How does a binder hold on to a surface where oily and charged side chains sit side by side? At this site on the bacterial large ribosomal subunit protein uL22, a largely helical patch mixed hydrophobic groups with acids, arginines and a glutamine. Covering the hydrophobic groups risked stranding their polar neighbors without partners.

The target sequence: MAVKSIGRYVRVSPRKARLVIDMIRGRYVQEALDILRDSPKAVAKTIEKLVRVGIANAENTQDVSDVDTLYIKEAYVDQGPTMKRFRPRAMGRATRIRKRTSHITVILDEKP

The starting binder, a 123-residue nanobody: QVQLVESGGGLVQAGGSLRLSCAASGRTFSIKTMAWFRQAPGKEREFVAAVSNFGFTYYADSVKGRFTISRDNAKNTVFLQMNSLKPEDTAVYYCAASLGYRGRREEEVYNYWGQGTQVTVSS

Folding the sequences together gives this model.
């Protein structure tokens, strides 16, 4: 019954992503969507998409006919690769920029 | 604080189609679900269809496959496209709005109601 939705290589630090993920863990999916829509965090749109993909997969592969039974059973963030970039500066200088990424997992299931 | 106005009712022959509209005004930002109910003479009001503000739809078994509920993204307007109409569909159709996402098939969860629009399906 559980349906997994994964966003890999999301350009957000794991700490920032976890702040949003923690707000939706355990909630029914439409309540979670409401929280995500109202969140000012950019990553909330990415997580909303993951939740919506999970709902669609549950409807298509698990014969879930009533979205109201679905909730966020598990949700977590793994650290992805750190991207290293360099930005040229005037006078021969260069700045190394590190951009963290995240792998975001959302698991939906029906409440008993 | 929310007003609902239905339109689009009328007389149609069996097998025909009608499209109902319901426009919400006032403090519409709190509306989570919009729905249609209907009441035939001498019967209790019954659930027809609902749509959440995220676009999830719900239908009574008696109308599934024939009716389609939809919501205008830009406005707080809900539509009910009724196809393959039968005389049994004859009723006053009511638009309703709820502030929640649960119990949407049940009349008591709806906080706001329209005045109703008559649909008559002749044989």
């Amino acid at each position: 019954m559980a349906v997994k939705s994964i966003g890999r290589y999301v350009r957000v630090s794991p700490r920032k992503a976890r702040l949003v993920i923690d707000m939706i863990r355990g909630r029914y999916v439409q309540e979670a969507l409401d929280i995500l829509r109202d969140s000012p965090k950019a990553v909330a749109k990415t997580i909303e998409k993951l939740v919506r993909v999970g709902i669609a997969n549950a409807e298509n592969t698990q014969d879930v006919s009533d979205v109201d039974t679905l909730y966020i059973k598990e949700a977590y963030v793994d650290q992805g690769p750190t991207m290293k970039r360099f930005r040229p500066r005037a006078m021969g200088r260069a700045t190394r920029i590190r951009k963290r990424t995240s792998h975001i997992t959302v698991i939906l299931d029906e409440k008993p | 604080q929310v007003q609902l106005v239905e339109s689009g009712g009328g007389l149609v022959q069996a097998g025909g189609s009608l499209r109902l509209s319901c426009a919400a005004s006032g403090r519409t930002f709190s509306i989570k679900t919009m729905a249609w109910f209907r009441q035939a003479p001498g019967k209790e009001r019954e659930f027809v269809a609902a749509v959440s503000n995220f676009g999830f739809t719900y239908y009574a078994d008696s109308v599934k496959g024939r009716f389609t509920i939809s919501r205008d993204n830009a406005k707080n307007t809900v539509f009910l496209q009724m196809n393959s109409l039968k005389p049994e569909d004859t009723a006053v159709y009511y638009c309703a709005a709820s502030l929640g996402y649960r119990g949407r098939r049940e009349e008591e969860v709806y906080n706001y109601w329209g005045q109703g629009t008559q649909v008559t399906v002749s044989s």

We will number residues sequentially along each chain, rather than by an antibody convention. Every structure here, and every gain or loss in binding, was computed rather than measured.

The binder began with K32 from CDR1, S52, F54, F56 and Y58 from CDR2, and Y101, R102 and R104 from CDR3 at the interface. Each mutation was made in the running best and judged against it.

## Trial 1: F54R

In the modeling, F54R appeared to compromise binding severely. The binder's phenylalanine had rested against the target's L33, D34 and R37, and the arginine variant could not be placed reliably. A positive charge so near the target's R37 may have been unwelcome.

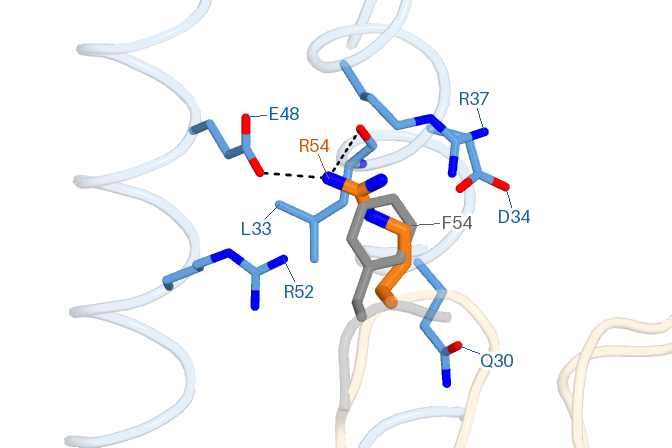
F54R, with the old side chain in gray, the new in orange, and target residues including L33, D34 and R37 in blue. Dashes in these pictures mark polar contacts in a single prediction; the text counts only contacts that most of the models share.

## Trial 2: K32H

What K32H did to predicted binding was reduce it sharply. The lysine had formed a salt bridge with the target's D34, despite the like charge of R37 nearby. No dependable arrangement emerged with histidine, which is shorter and mostly neutral, and probably a poorer partner for the acid.

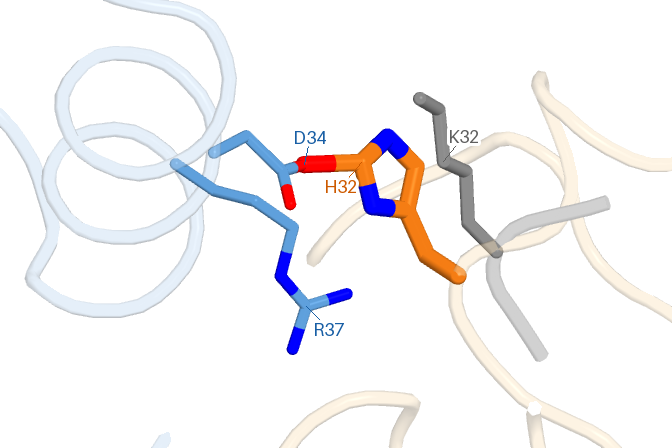
K32H beside the target's D34 and R37.

## Trial 3: S52N

Computed affinity following S52N decreased. The binder's serine had hydrogen-bonded to the target's Q30. Asparagine can make such bonds too, but its position remained uncertain, so perhaps the larger amide did not suit the local geometry.

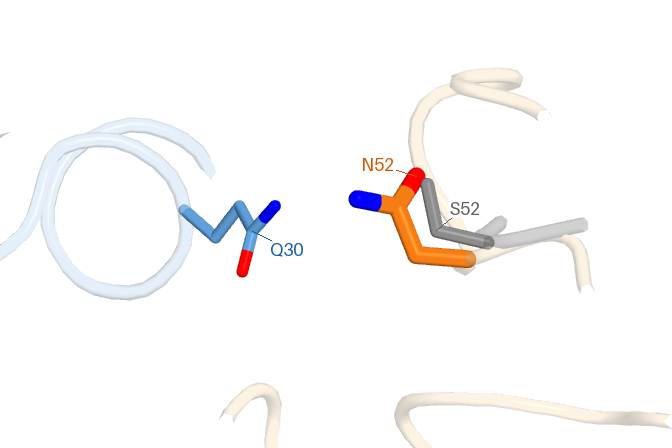
S52N beside the target's Q30.

## Trial 4: F56W

Modeling suggested that, upon F56W, the binder lost a great deal of affinity. F56 had nestled among the target's Q30, L33, I55 and V67, a mostly hydrophobic group. Tryptophan gave no trustworthy complex, possibly because its double ring did not fit there.

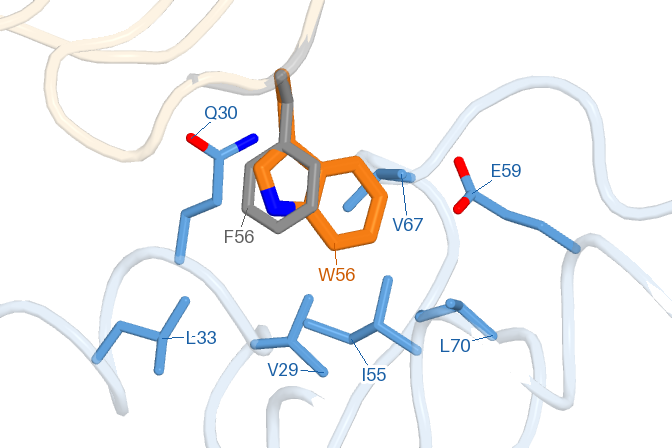
F56W laid onto the earlier design's pose, near the target's Q30, L33, I55 and V67.

## Trial 5: S52Q

Introducing S52Q greatly decreased predicted affinity. The model could not settle how this variant bound. As with asparagine, an amide apparently could not stand in for the small hydroxyl that had met the target's Q30.

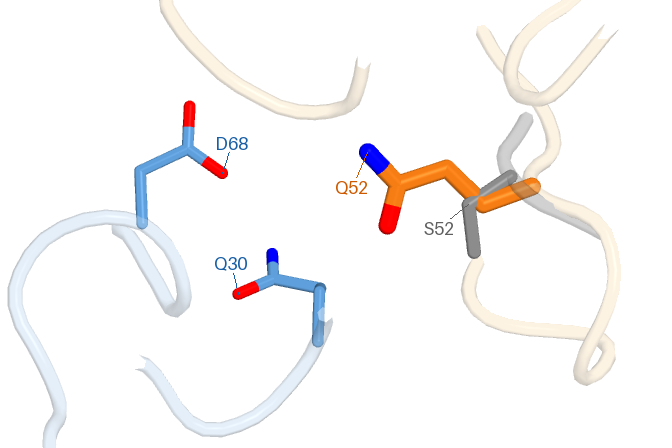
S52Q with the target's Q30 and D68.

## Trial 6: K32D

K32D appeared to weaken modeled binding drastically. We might have imagined aspartate pairing with the target's R37, but it also put an acid where lysine had paired with D34. The binding mode became uncertain, and repulsion between the acids is a plausible cause.

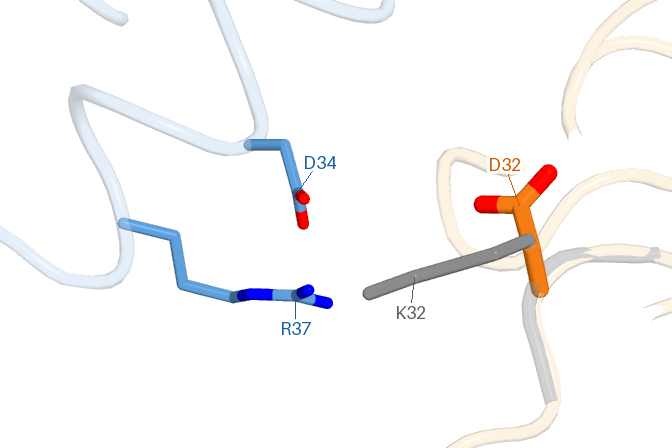
K32D laid onto the earlier design's pose, near the target's D34 and R37.

## Trial 7: Y101R

The computed effect of Y101R was a large drop in binding. The tyrosine had lain against the target's Q30 and D34 and hydrogen-bonded to D34. Arginine seems a natural partner for an acid, yet no convincing complex formed, which suggested that opposite charge alone was not enough.

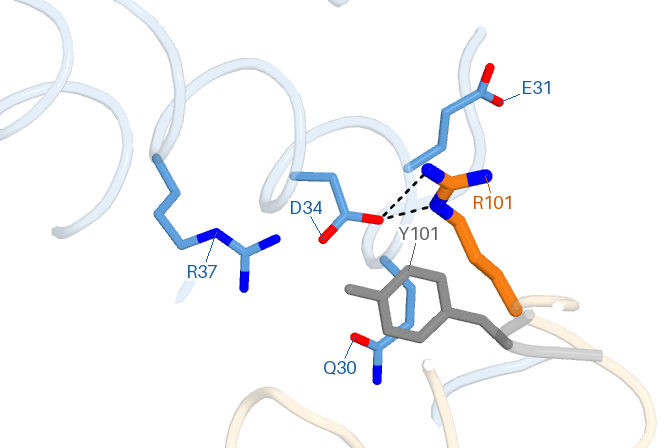
Y101R with the target's Q30, E31, D34 and R37.

## Trial 8: Y58E

Predicted affinity after Y58E fell steeply. The tyrosine had hydrogen-bonded to the target's Q30 and D68 while leaning against D68. Glutamate left the docking unresolved, likely because it removed the ring and brought a negative charge toward that aspartate.

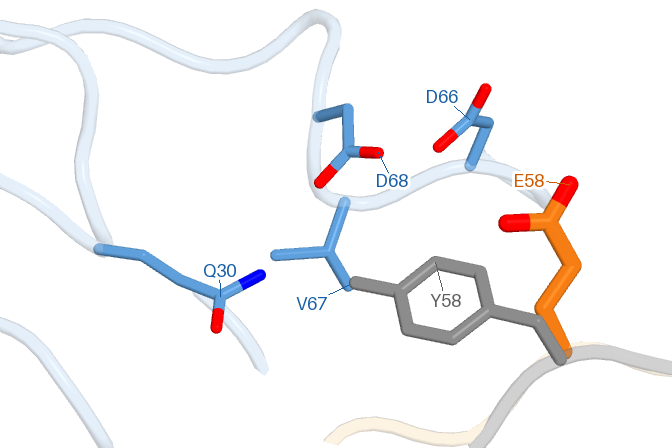
Y58E laid onto the earlier design's pose, near the target's Q30, D66, V67 and D68.

## Trial 9: F54A

With F54A, the modeling indicated, the binder gained affinity, and this became the running best. Alanine gave up the ring's contacts with the target's D34 and R37 but still touched L33, and its backbone hydrogen-bonded to the target's R52. Elsewhere, the binder's Y101 picked up the target's E31, while the K32 salt bridge was lost. Perhaps a wholly nonpolar ring had been a poor cover for charged neighbors.

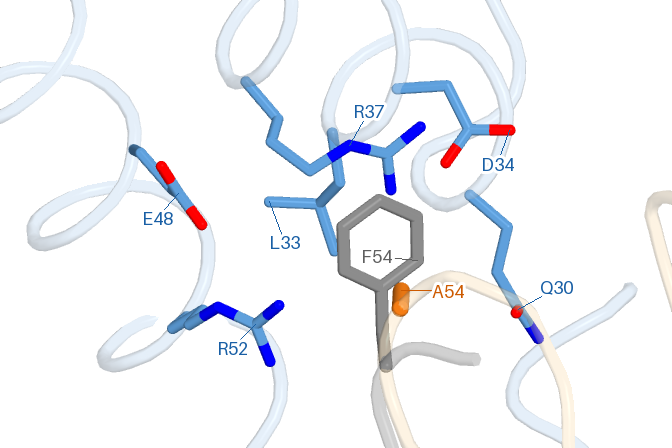
F54A among target residues including L33, D34, R37 and R52.

## Trial 10: S52T

Putting S52T into the binder cut its computed affinity heavily. Threonine kept the hydrogen bond to the target's Q30 and added close contact with it. But look at the neighbors: the binder's Y58 lost its hydrogen bond to D68, and R104 lost one it had been making to Q30. A single extra methyl group seemed enough to disturb this network.

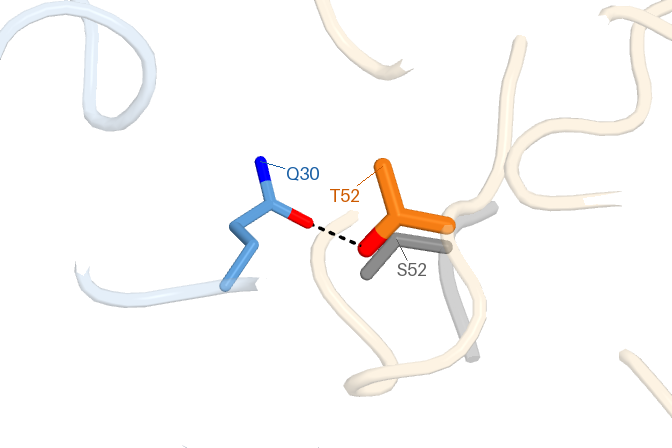
S52T beside the target's Q30.

## Trial 11: S52D

According to the calculation, S52D badly compromised binding. With aspartate replacing the serine that bonded to the target's Q30, no reliable placement was found. The added bulk, the charge or both could have been responsible.

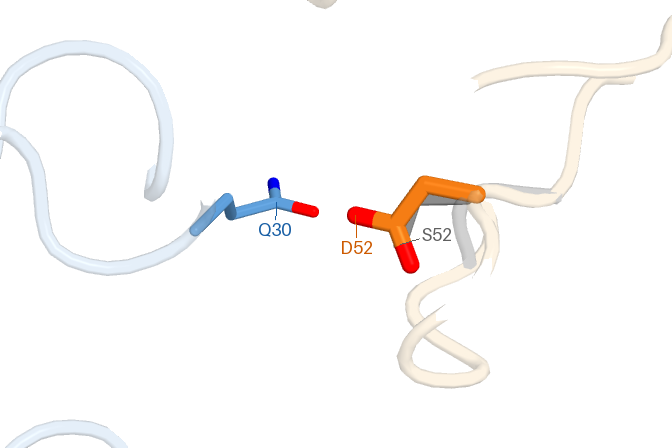
S52D laid onto the earlier design's pose, beside the target's Q30.

## Trial 12: Y101Q

What Y101Q did to predicted binding was improve it, so it joined F54A in the running best. Like tyrosine, glutamine lay against the target's Q30 and D34 and hydrogen-bonded to D34. It dropped the contact with E31, and the binder's A54 came away from L33. The ring was evidently dispensable, although these lost contacts do not explain the gain.

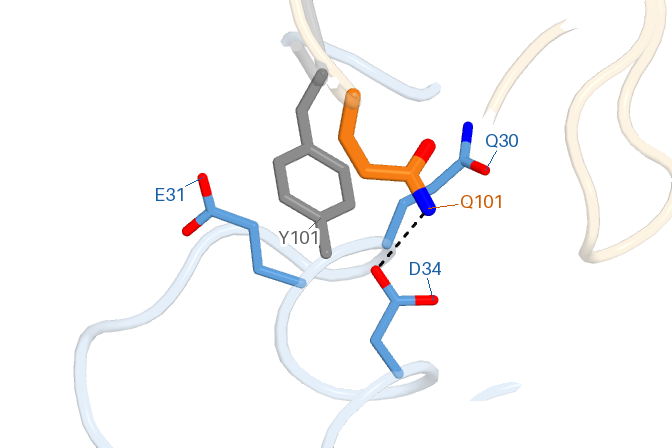
Y101Q with the target's Q30, E31 and D34.

## Trial 13: Q101T

Modeled affinity following Q101T decreased greatly. Threonine lost glutamine's contacts with the target's Q30 and D34 and merely grazed D68. The binder's N53 also lost a hydrogen bond to D34, and restored contacts from A54 to L33 and R104 to D68 did not compensate. Threonine was probably too short to reach D34.

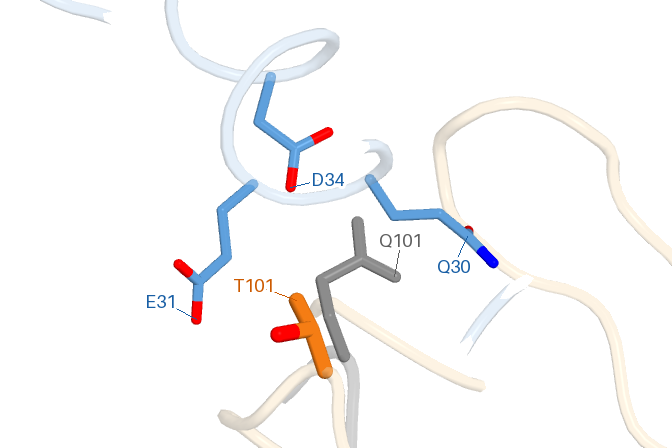
Q101T with the target's Q30, E31 and D34.

## Trial 14: R104A

The prediction was that, upon R104A, the binder lost much of its affinity. This arginine had linked both sides of the polar network, hydrogen-bonding to the target's Q30 and forming a salt bridge with D68. Alanine can do neither, which may be why the complex became ill-defined.

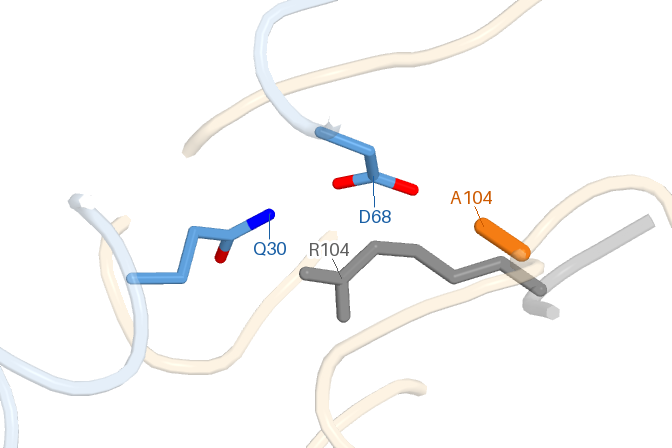
R104A with the target's Q30 and D68.

## Trial 15: S52G

Introducing S52G lowered expected affinity substantially, and the binder's position was left in doubt. Glycine cannot crowd anything, so bulk was not the whole story here. It removed the hydroxyl that bonded to the target's Q30 and may also have loosened the loop.

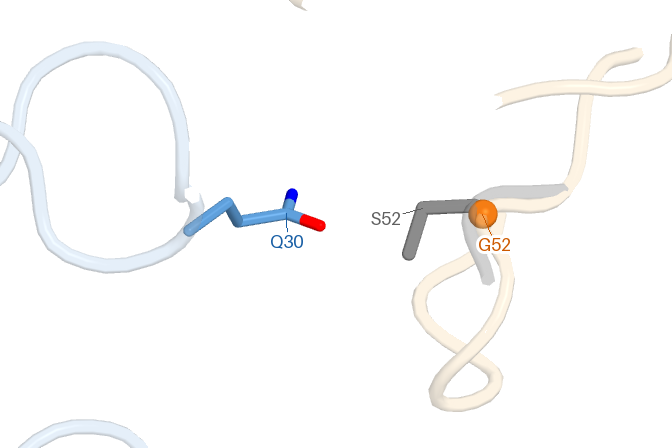
S52G laid onto the earlier design's pose, beside the target's Q30.

## Trial 16: S52R

S52R appeared to damage computed binding severely. No credible complex emerged when the binder's serine, with its short bond to the target's Q30, became a long, charged side chain. Most likely there was no room for it.

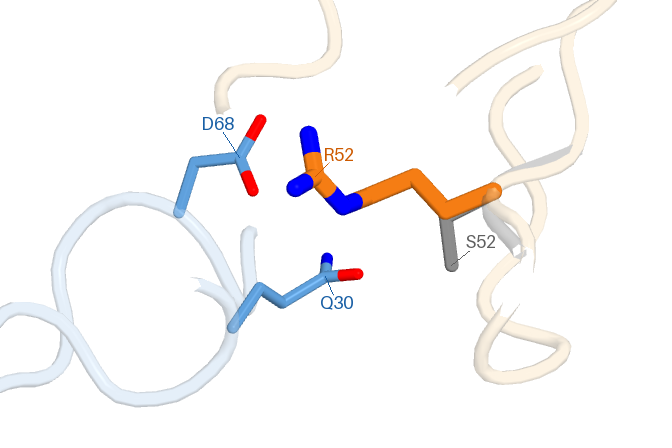
The binder's S52R laid onto the earlier design's pose, near the target's Q30 and D68.

## Trial 17: A54H

The effect of A54H on predicted binding was to improve it, and the running best now carried H54 and Q101. Histidine kept alanine's backbone hydrogen bond to the target's R52, settled against Q30, L33, D34 and R37, and hydrogen-bonded to both the side chain and backbone of D34. The binder's Q101 also gained contact with E31. Histidine seemed to offer a ring's coverage along with the polar atoms phenylalanine lacked, without arginine's fixed charge.

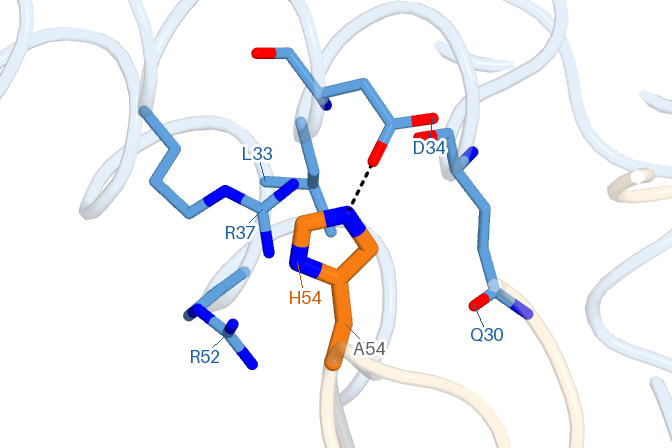
A54H among the target's Q30, L33, D34, R37 and R52.

## Trial 18: S52D

Computed affinity following S52D, now in the H54 and Q101 background, again fell sharply. This time we could see the contacts. Aspartate only brushed the target's Q30, without serine's hydrogen bond. The binder's F56 came off Q30, and Y58 lost its hydrogen bond and packing with D68, suggesting that the disruption spread through CDR2.

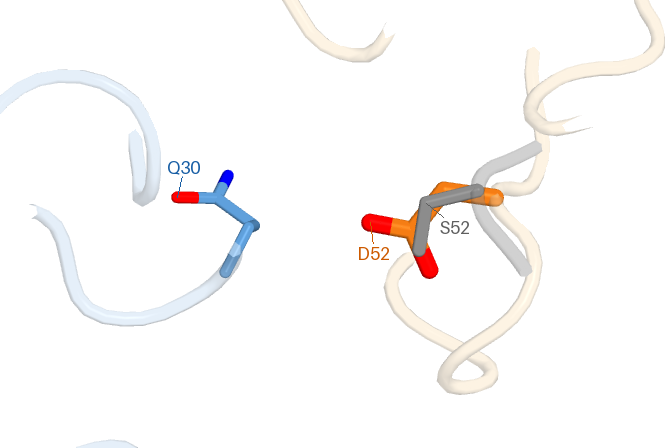
S52D beside the target's Q30.

## Trial 19: F56L

Modeling suggested that F56L cost the binder a large share of its affinity. Leucine is hydrophobic too, but gave no secure placement where phenylalanine had met the target's Q30, L33, I55 and V67. With tryptophan also disfavored, this spot seemed to select for size and shape.

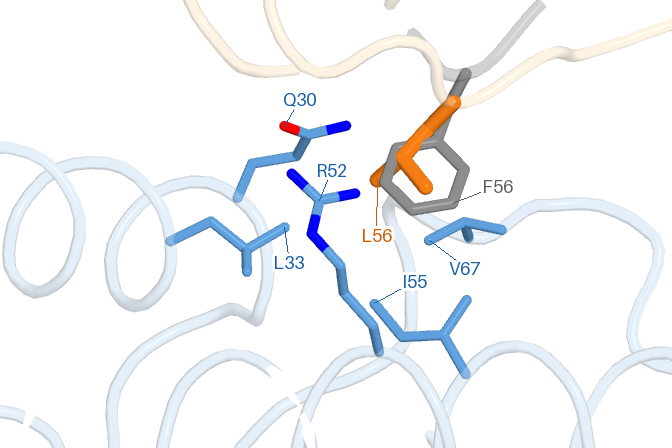
F56L with target residues including Q30, L33, I55 and V67.

## What the target asked of a binder

The best design overall came from trial 17 and differed from the start by F54H and Y101Q. Its predicted binding was far better, and its interface was modeled with confidence.

The final sequence: QVQLVESGGGLVQAGGSLRLSCAASGRTFSIKTMAWFRQAPGKEREFVAAVSNHGFTYYADSVKGRFTISRDNAKNTVFLQMNSLKPEDTAVYYCAASLGQRGRREEEVYNYWGQGTQVTVSS

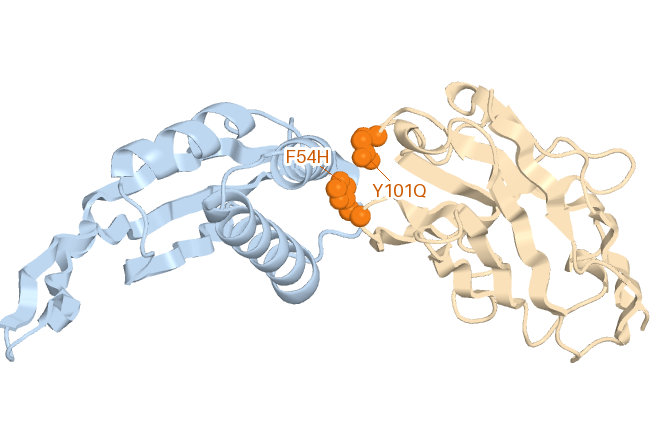
The whole final complex, with the target in pale blue, the binder in pale orange and the side chains that differ from the start as orange spheres.

So what did the predictions favor? Around the target's Q30 and D68, they favored a precise polar network: the binder's S52 bonded to Q30, with Y58 and R104 each bridging Q30 and D68. Every replacement tried for that serine fared worse, whether larger or smaller. Over the target's L33, I55 and V67, phenylalanine at binder position 56 was preferred to both tryptophan and leucine.

Around the target's D34, they favored well-placed hydrogen-bond partners: histidine at binder position 54, glutamine at 101, and lysine at 32, whose salt bridge was present again in the final design. The binder's N53 also bonded to D34, and R102 rested against the target's Y28, though neither was varied.

The predictions argued against acids at binder positions 32, 52 and 58, arginine at 52, 54 and 101, a short side chain at 101, and removing the arginine at 104. Above all, they favored covering the hydrophobic patch snugly while giving the polar groups around it partners of the right reach.